# A nanobody against FlgN

Our target was the FlgN protein from Clostridiaceae.

Target sequence: MDLKVLIDELIYASQKKEMNLKTLLDLTIAQKSFIKNGDLDKLATAISQKQSTIEKINQMDIDFLNGYNRLKRSLGVTSIEDIDVVKYPALKELKLNISNIMGLLKQIEEIDQNNTKNLKIDFEKVKMDMKKLKEKKQSTKIASSYTKKYAQVQGVFIDHK

Starting nanobody, with both chains numbered sequentially: QVQLQESGGGLVQPGGSLRLSCAASGSISSIFIMGWYRQAPGKQRELVAAIGFFGVTFYADSVKGRFTISRDNAKNTVYLQMNSLKPEDTAVYYCTAILASPEDEYWGQGTQVTVSS

The two are predicted to dock like this:
Amino acid sequence: MDLKVLIDELIYASQKKEMNLKTLLDLTIAQKSFIKNGDLDKLATAISQKQSTIEKINQMDIDFLNGYNRLKRSLGVTSIEDIDVVKYPALKELKLNISNIMGLLKQIEEIDQNNTKNLKIDFEKVKMDMKKLKEKKQSTKIASSYTKKYAQVQGVFIDHK
Amino acid sequence: QVQLQESGGGLVQPGGSLRLSCAASGSISSIFIMGWYRQAPGKQRELVAAIGFFGVTFYADSVKGRFTISRDNAKNTVYLQMNSLKPEDTAVYYCTAILASPEDEYWGQGTQVTVSS
Repeated sequence: MDLKVLIDELIYASQKKEMNLKTLLDLTIAQKSFIKNGDLDKLATAISQKQSTIEKINQMDIDFLNGYNRLKRSLGVTSIEDIDVVKYPALKELKLNISNIMGLLKQIEEIDQNNTKNLKIDFEKVKMDMKKLKEKKQSTKIASSYTKKYAQVQGVFIDHK
Repeated sequence: QVQLQESGGGLVQPGGSLRLSCAASGSISSIFIMGWYRQAPGKQRELVAAIGFFGVTFYADSVKGRFTISRDNAKNTVYLQMNSLKPEDTAVYYCTAILASPEDEYWGQGTQVTVSS
């Protein structure tokens, strides 16, 4: 087991995780836009891609945590903050990558809380619009015997593909 | 405060191509999504394409394979390459930006694209 090889592997893993978190952040901001604008088919696409990306990150975390714990034991430390980067300069990049990862996670969490709230509001609006539509159809059903010739099936905005 | 300036619209024959551009200026320190919506007369506004700061893309089904969205983050500019244009692509195209922090969706003034023989 070569300490330099272990450090290089952790740097590579942190770069891959950072890239997947950037993808997740884009998807999370896109979700916000799709909720706001009622783009429900693209919302479903974004949620599916988020789940796939999260599964990739979870697999990377298993391998990273195992390597990280081996690094800490080899260096005799309990936290990355305890590592002497003057003695181990390659760890500067690892520490920076971990800092960037934590920043991305915070941004995603903040936006996801807002997206969940906005989705609930949109769902209640959809339920209310459907209730109003059913009440209108029931009212016009009584009158429709005289105007049925002009009835048109028009854009029902609740359809999903 | 973000301002969006579209360019590149015009008249083109069916099967032709256009490239739309939209430059964002102002207070754009946040990570954001840029994209394009379109609205034809008498129709609802629809999403055409969107691209995230890190390159994730979305397309309307009607434009997949014909349109390509891209961005230059250094210039805060989004591009829409529109190939194999059809008469049903005729619309006003609006650039949008959605910021990561609270709340603001910004819209350009729109640029006309007309696909006609």

All structures and binding effects here were computed, not measured, and may be mistaken.

## 1. I33L, F53A, L99F

We began with replacements in every binding loop. The binder's Ile33 (CDR1) lay against target Asp26, Ile29 and Ala30, while the backbones of Phe53 (CDR2) and Leu99 (CDR3) hydrogen-bonded to target Asp26 and Lys32, respectively.

This variant came out behind in the prediction. It docked differently, with Leu33 at target Met19 and Lys22 and the Phe99 backbone at Lys56. No single replacement could be blamed.

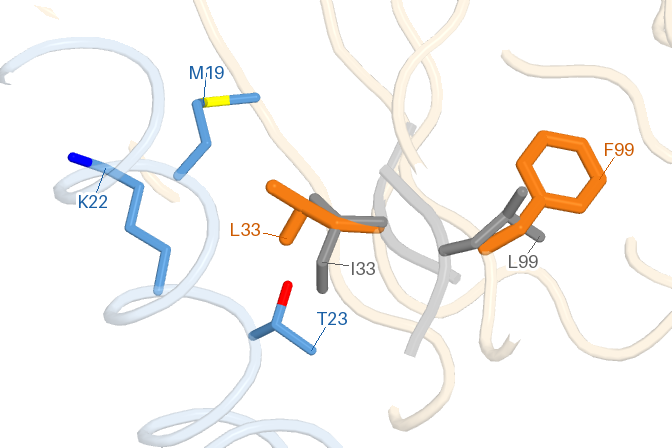
I33L and L99F near target Met19, Lys22 and Thr23, with the old binder overlaid on the new pose (old side chains gray, new orange, target blue). In every panel, a dashed line is a polar contact in that particular model; the description keeps to bonds found in a majority of the models.

## 2. L99E, E103M

The starting design remained our template, the best so far. In its CDR3, Leu99 bonded to target Lys32 through the backbone, and Glu103 grazed that lysine.

The pair was predicted to weaken binding. Met103 met target Ile29 and Lys32, but Glu99 found no lasting partner and binder Ser101 lost its backbone bond to Lys32. Perhaps the loop's hold mattered more than added hydrophobic contact.

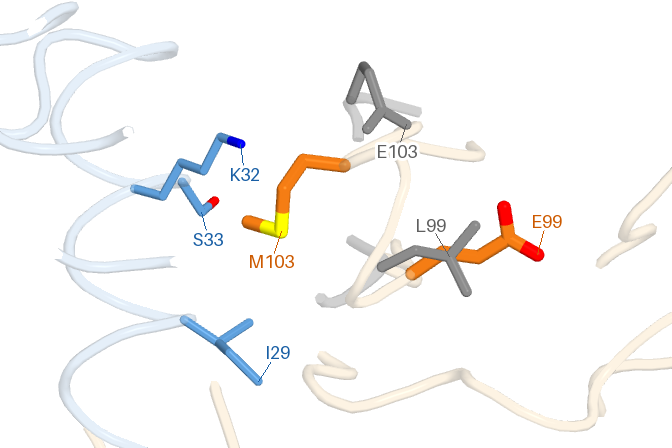
E103M and L99E beside target Ile29, Lys32 and Ser33.

## 3. I33W, F54S

Binder Ile33 covered target Asp26, Ile29 and Ala30, and Phe54 in CDR2 rested against Lys22 and Asp26.

The prediction put this variant behind. Trp33 kept those neighbours, and Ser54 hydrogen-bonded to target Thr23 and Asp26. However, framework residues Tyr37 and Leu47 lost contacts, which may have outweighed the gains.

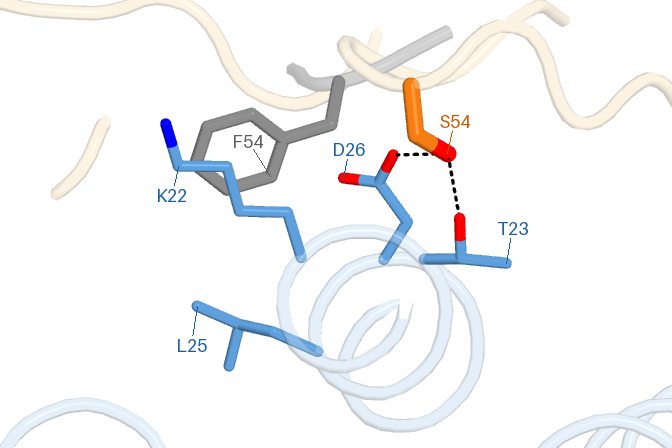
F54S with target Lys22, Thr23, Leu25 and Asp26.

## 4. F54H, A100F, S101W

Alongside Phe54, at target Lys22 and Asp26, two CDR3 residues changed: Ala100, which touched target Ile29, and Ser101, whose backbone bonded to Lys32.

Predicted binding weakened. His54 added hydrogen bonds and Phe100 reached target Ile111, but the backbone bonds from binder positions 99 and 101 to Lys32 vanished. The bulky rings may have displaced the loop.

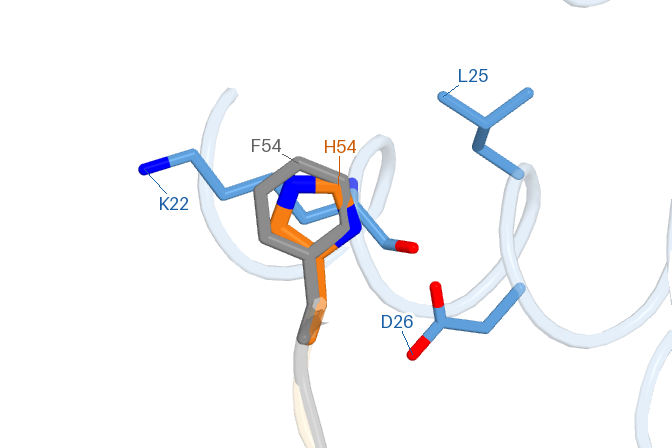
F54H with target Lys22, Leu25 and Asp26.

## 5. F58N, E105L

Phe58 in CDR2 sat among the target's helical residues Leu27, Ala30, Phe34 and Ala46. Glu105 in CDR3 formed a salt bridge with target Lys36 and a hydrogen bond with Asn37.

This variant fell far behind in the prediction and could not be placed reliably. Losing either the hydrophobic anchor or the charge pair could have been responsible.

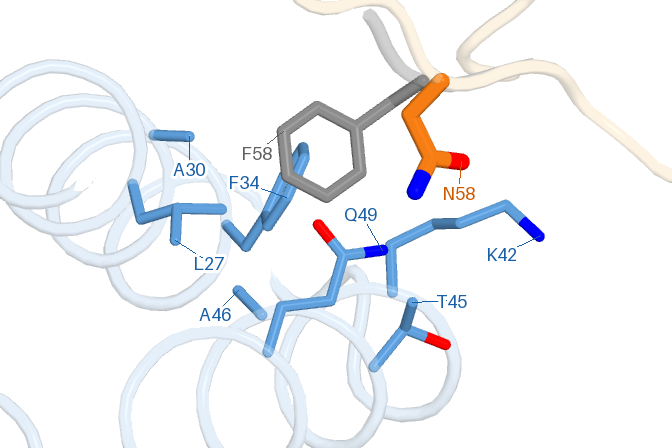
F58N, overlaid on the template's pose, near target Leu27, Ala30, Phe34 and Ala46.

## 6. E105D

Here Glu105, partner of target Lys36 and Asn37, kept its charge but became one carbon shorter.

The replacement was predicted to weaken binding. The nanobody moved, leaving Asp105 only skimming target Tyr12 and Lys16. Reach may have mattered, although the contacts hardly explained so large a shift.

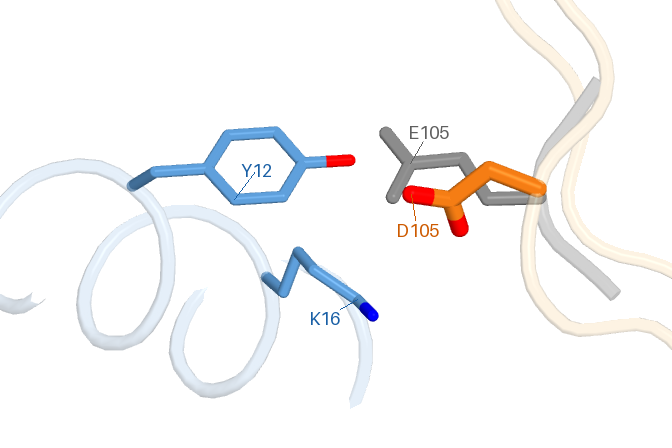
E105D near target Tyr12 and Lys16, with the old binder overlaid on the new pose.

## 7. F58L

Next, binder Phe58 alone changed, in its bed of target Leu27, Ala30, Phe34 and Ala46.

Predicted binding dropped sharply, and no trustworthy complex emerged. Leucine is hydrophobic too, so this patch probably needed the ring's size and flat shape.

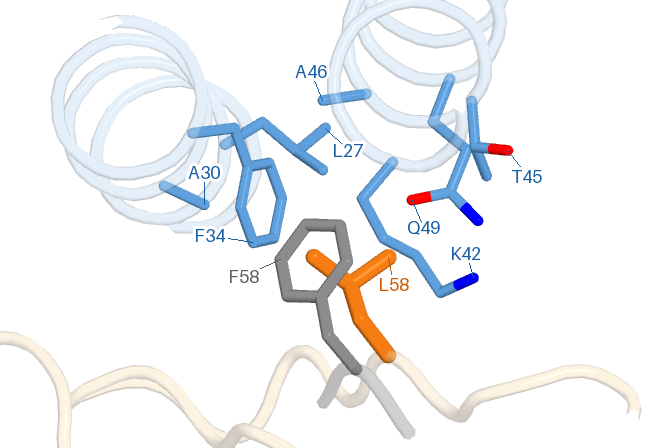
F58L among target Leu27, Ala30, Phe34 and Ala46.

## 8. G52K

Gly52 in CDR2 had only glancing contact with target Asp26.

Lysine there came out far behind in the prediction, with its docking unresolved. Despite the nearby negative charge, a long side chain probably had no room where the CDR2 backbone closed around Asp26.

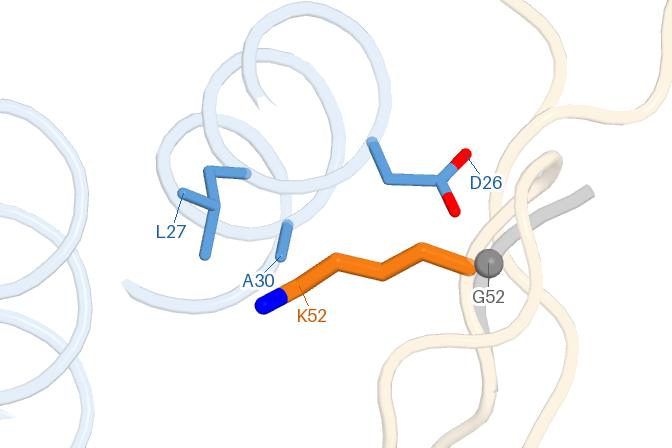
G52K, overlaid on the template's pose, near target Asp26, Leu27 and Ala30.

## 9. F53Y, S101E

Both binder residues worked through their backbones, Phe53 bonding to target Asp26 and Ser101 to Lys32.

The pair came out ahead in the prediction and became the template. Both bonds persisted, while binder Tyr37 lost its hydrogen bond to target Asn37. Glu101 might have complemented the nearby lysines, but no new salt bridge appeared, and the contacts left the gain unexplained.

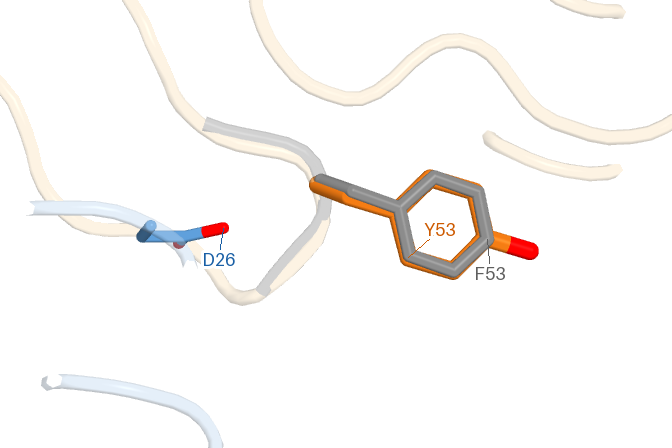
F53Y beside target Asp26.

## 10. P102G

Pro102 in CDR3 just brushed target Lys32 and Asn114.

Glycine was predicted to weaken binding greatly. The nanobody docked differently, with the Gly102 backbone bonded to target Lys56. Proline restricts a backbone, so it may have steadied this version of the loop.

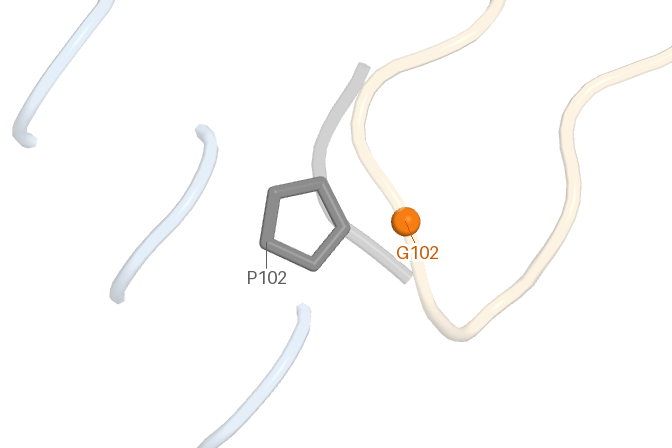
P102G, with the old binder overlaid on the new pose and no target residue close enough to draw.

## 11. F32H

Phe32 in CDR1 leaned on target Ile29.

Histidine was predicted to strengthen binding, and it joined the template. His32 kept Ile29, added target Leu25 and hydrogen-bonded to Asp26, although binder Glu105 drew away from Lys36. A polar ring apparently suited this border between hydrophobic and acidic surface.

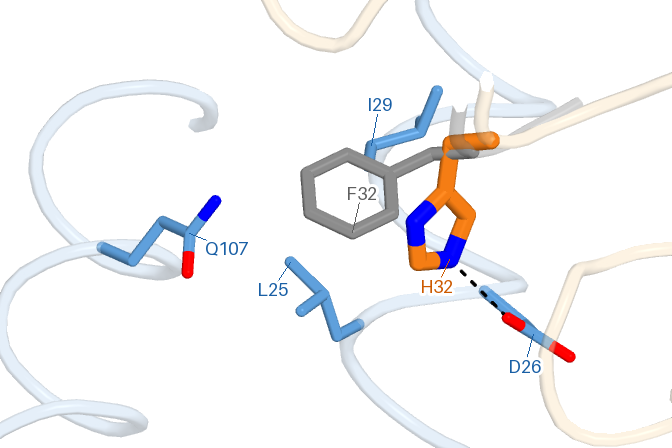
F32H with target Leu25, Asp26, Ile29 and Gln107.

## 12. F58V

We returned to binder Phe58, still nestled against target Leu27, Ala30, Phe34 and Ala46.

The prediction left valine far behind, without a dependable binding position. Like leucine and asparagine, it was presumably too small to fill the ring's place.

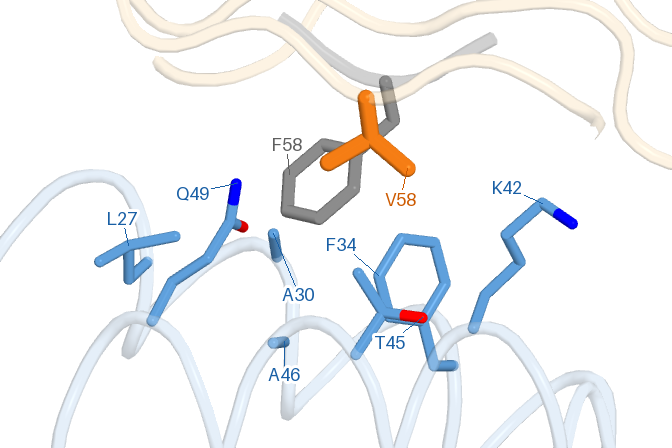
F58V among target Leu27, Ala30, Phe34 and Ala46.

## 13. H32N, I33E, I98V

Binder His32 touched target Leu25, Asp26 and Ile29. Ile33 covered Ile29 and Ala30, and Ile98 in CDR3 met Ser33.

Together, these replacements weakened predicted binding. Asn32 kept only Ile29, Glu33 traded hydrophobic contact for a hydrogen bond to target Ser33, and Val98 disengaged. CDR3 also lost its backbone bonds to Lys32, and a new salt bridge there from binder Glu103 apparently did not compensate.

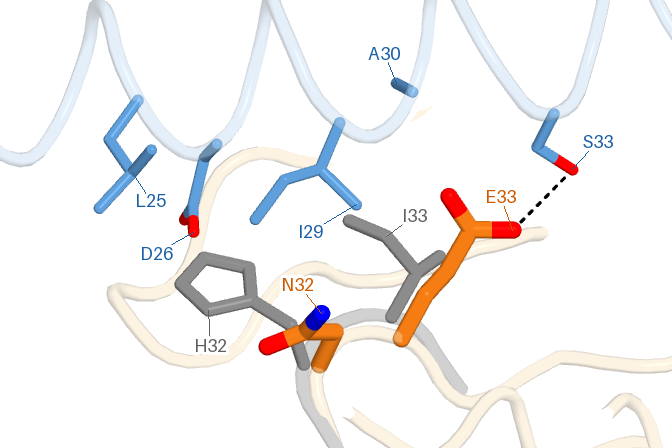
I33E and H32N near target Leu25, Asp26, Ile29, Ala30 and Ser33.

## 14. V56H, Y59G

In CDR2, Val56 fitted against target Thr23, Asp26 and Leu27, and the Tyr59 backbone bonded to Lys42.

This variant trailed far behind in the prediction. His56 kept those contacts and bonded to target Gln49, but Gly59 lost its bond, binder Asp61 lost its salt bridge to Lys42, and Phe58 left target Ala46. That whole stretch may have loosened.

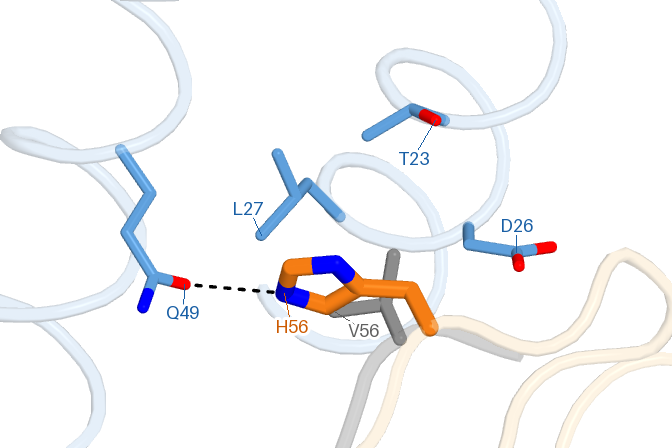
V56H with target Thr23, Asp26, Leu27 and Gln49.

## 15. I98F, A100R, P102G

These replacements all lay in CDR3. Ile98 touched target Ser33, the Ala100 backbone bonded to Lys32, and Pro102 grazed Lys32 and Asn114.

The combination came out ahead in the prediction and was kept. Phe98 spread across target Ile29, Lys32 and Ser33, and Arg100 lay along Ile29. Backbone bonds to Lys32 now came from positions 100 and 102, no longer from 99 and 101, and binder Glu103 reached target Lys36 and Asn118. P102G alone had fallen far behind, so its flexibility may have been useful only with these neighbours.

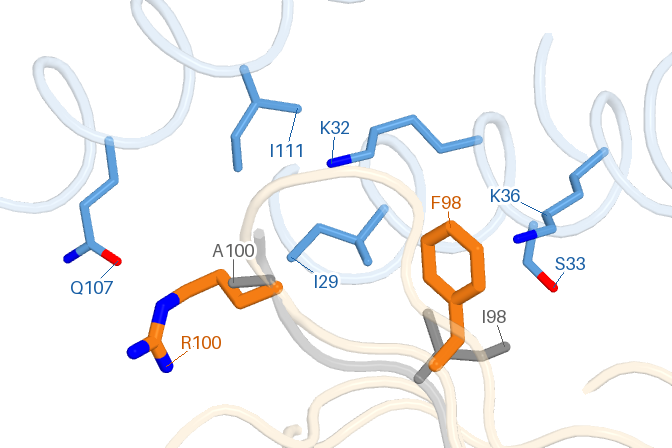
I98F and A100R near target Ile29, Lys32, Ser33 and Lys36.

## What the predictions favored

The best design carried F32H, F53Y, I98F, A100R, S101E and P102G. It finished far ahead of the start in the prediction, with a confidently modelled interface.

Final sequence: QVQLQESGGGLVQPGGSLRLSCAASGSISSIHIMGWYRQAPGKQRELVAAIGYFGVTFYADSVKGRFTISRDNAKNTVYLQMNSLKPEDTAVYYCTAFLREGEDEYWGQGTQVTVSS

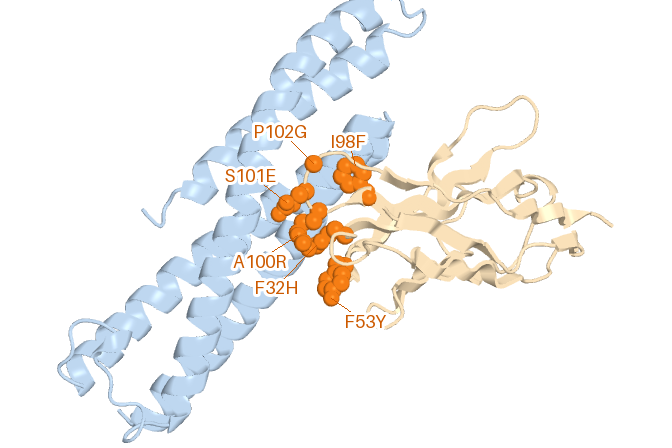
The final complex, with the target pale blue, the binder pale orange and the replaced side chains as orange spheres.

So what did this target want? The predictions favored a large aromatic at binder position 58, against target Leu27, Ala30 and Phe34. They favored glycine at 52, beside the CDR2 backbone that gripped target Asp26, and a polar ring at 32 bonding to that same aspartate.

The best design also kept hydrophobic Ile33, Phe54 and Val56 against the target helix, Tyr37 at target Asn37 and Asp39, and Tyr59 and Asp61 at target Lys42. In CDR3, Phe98, Arg100 and Gly102 were favored as a set, covering target Ile29 and holding Lys32 through the backbone.

The predictions argued against shrinking Phe58, putting lysine at 52, shortening Glu105 or removing Pro102 on its own. Extra hydrogen bonds did not rescue variants that gave up established contacts.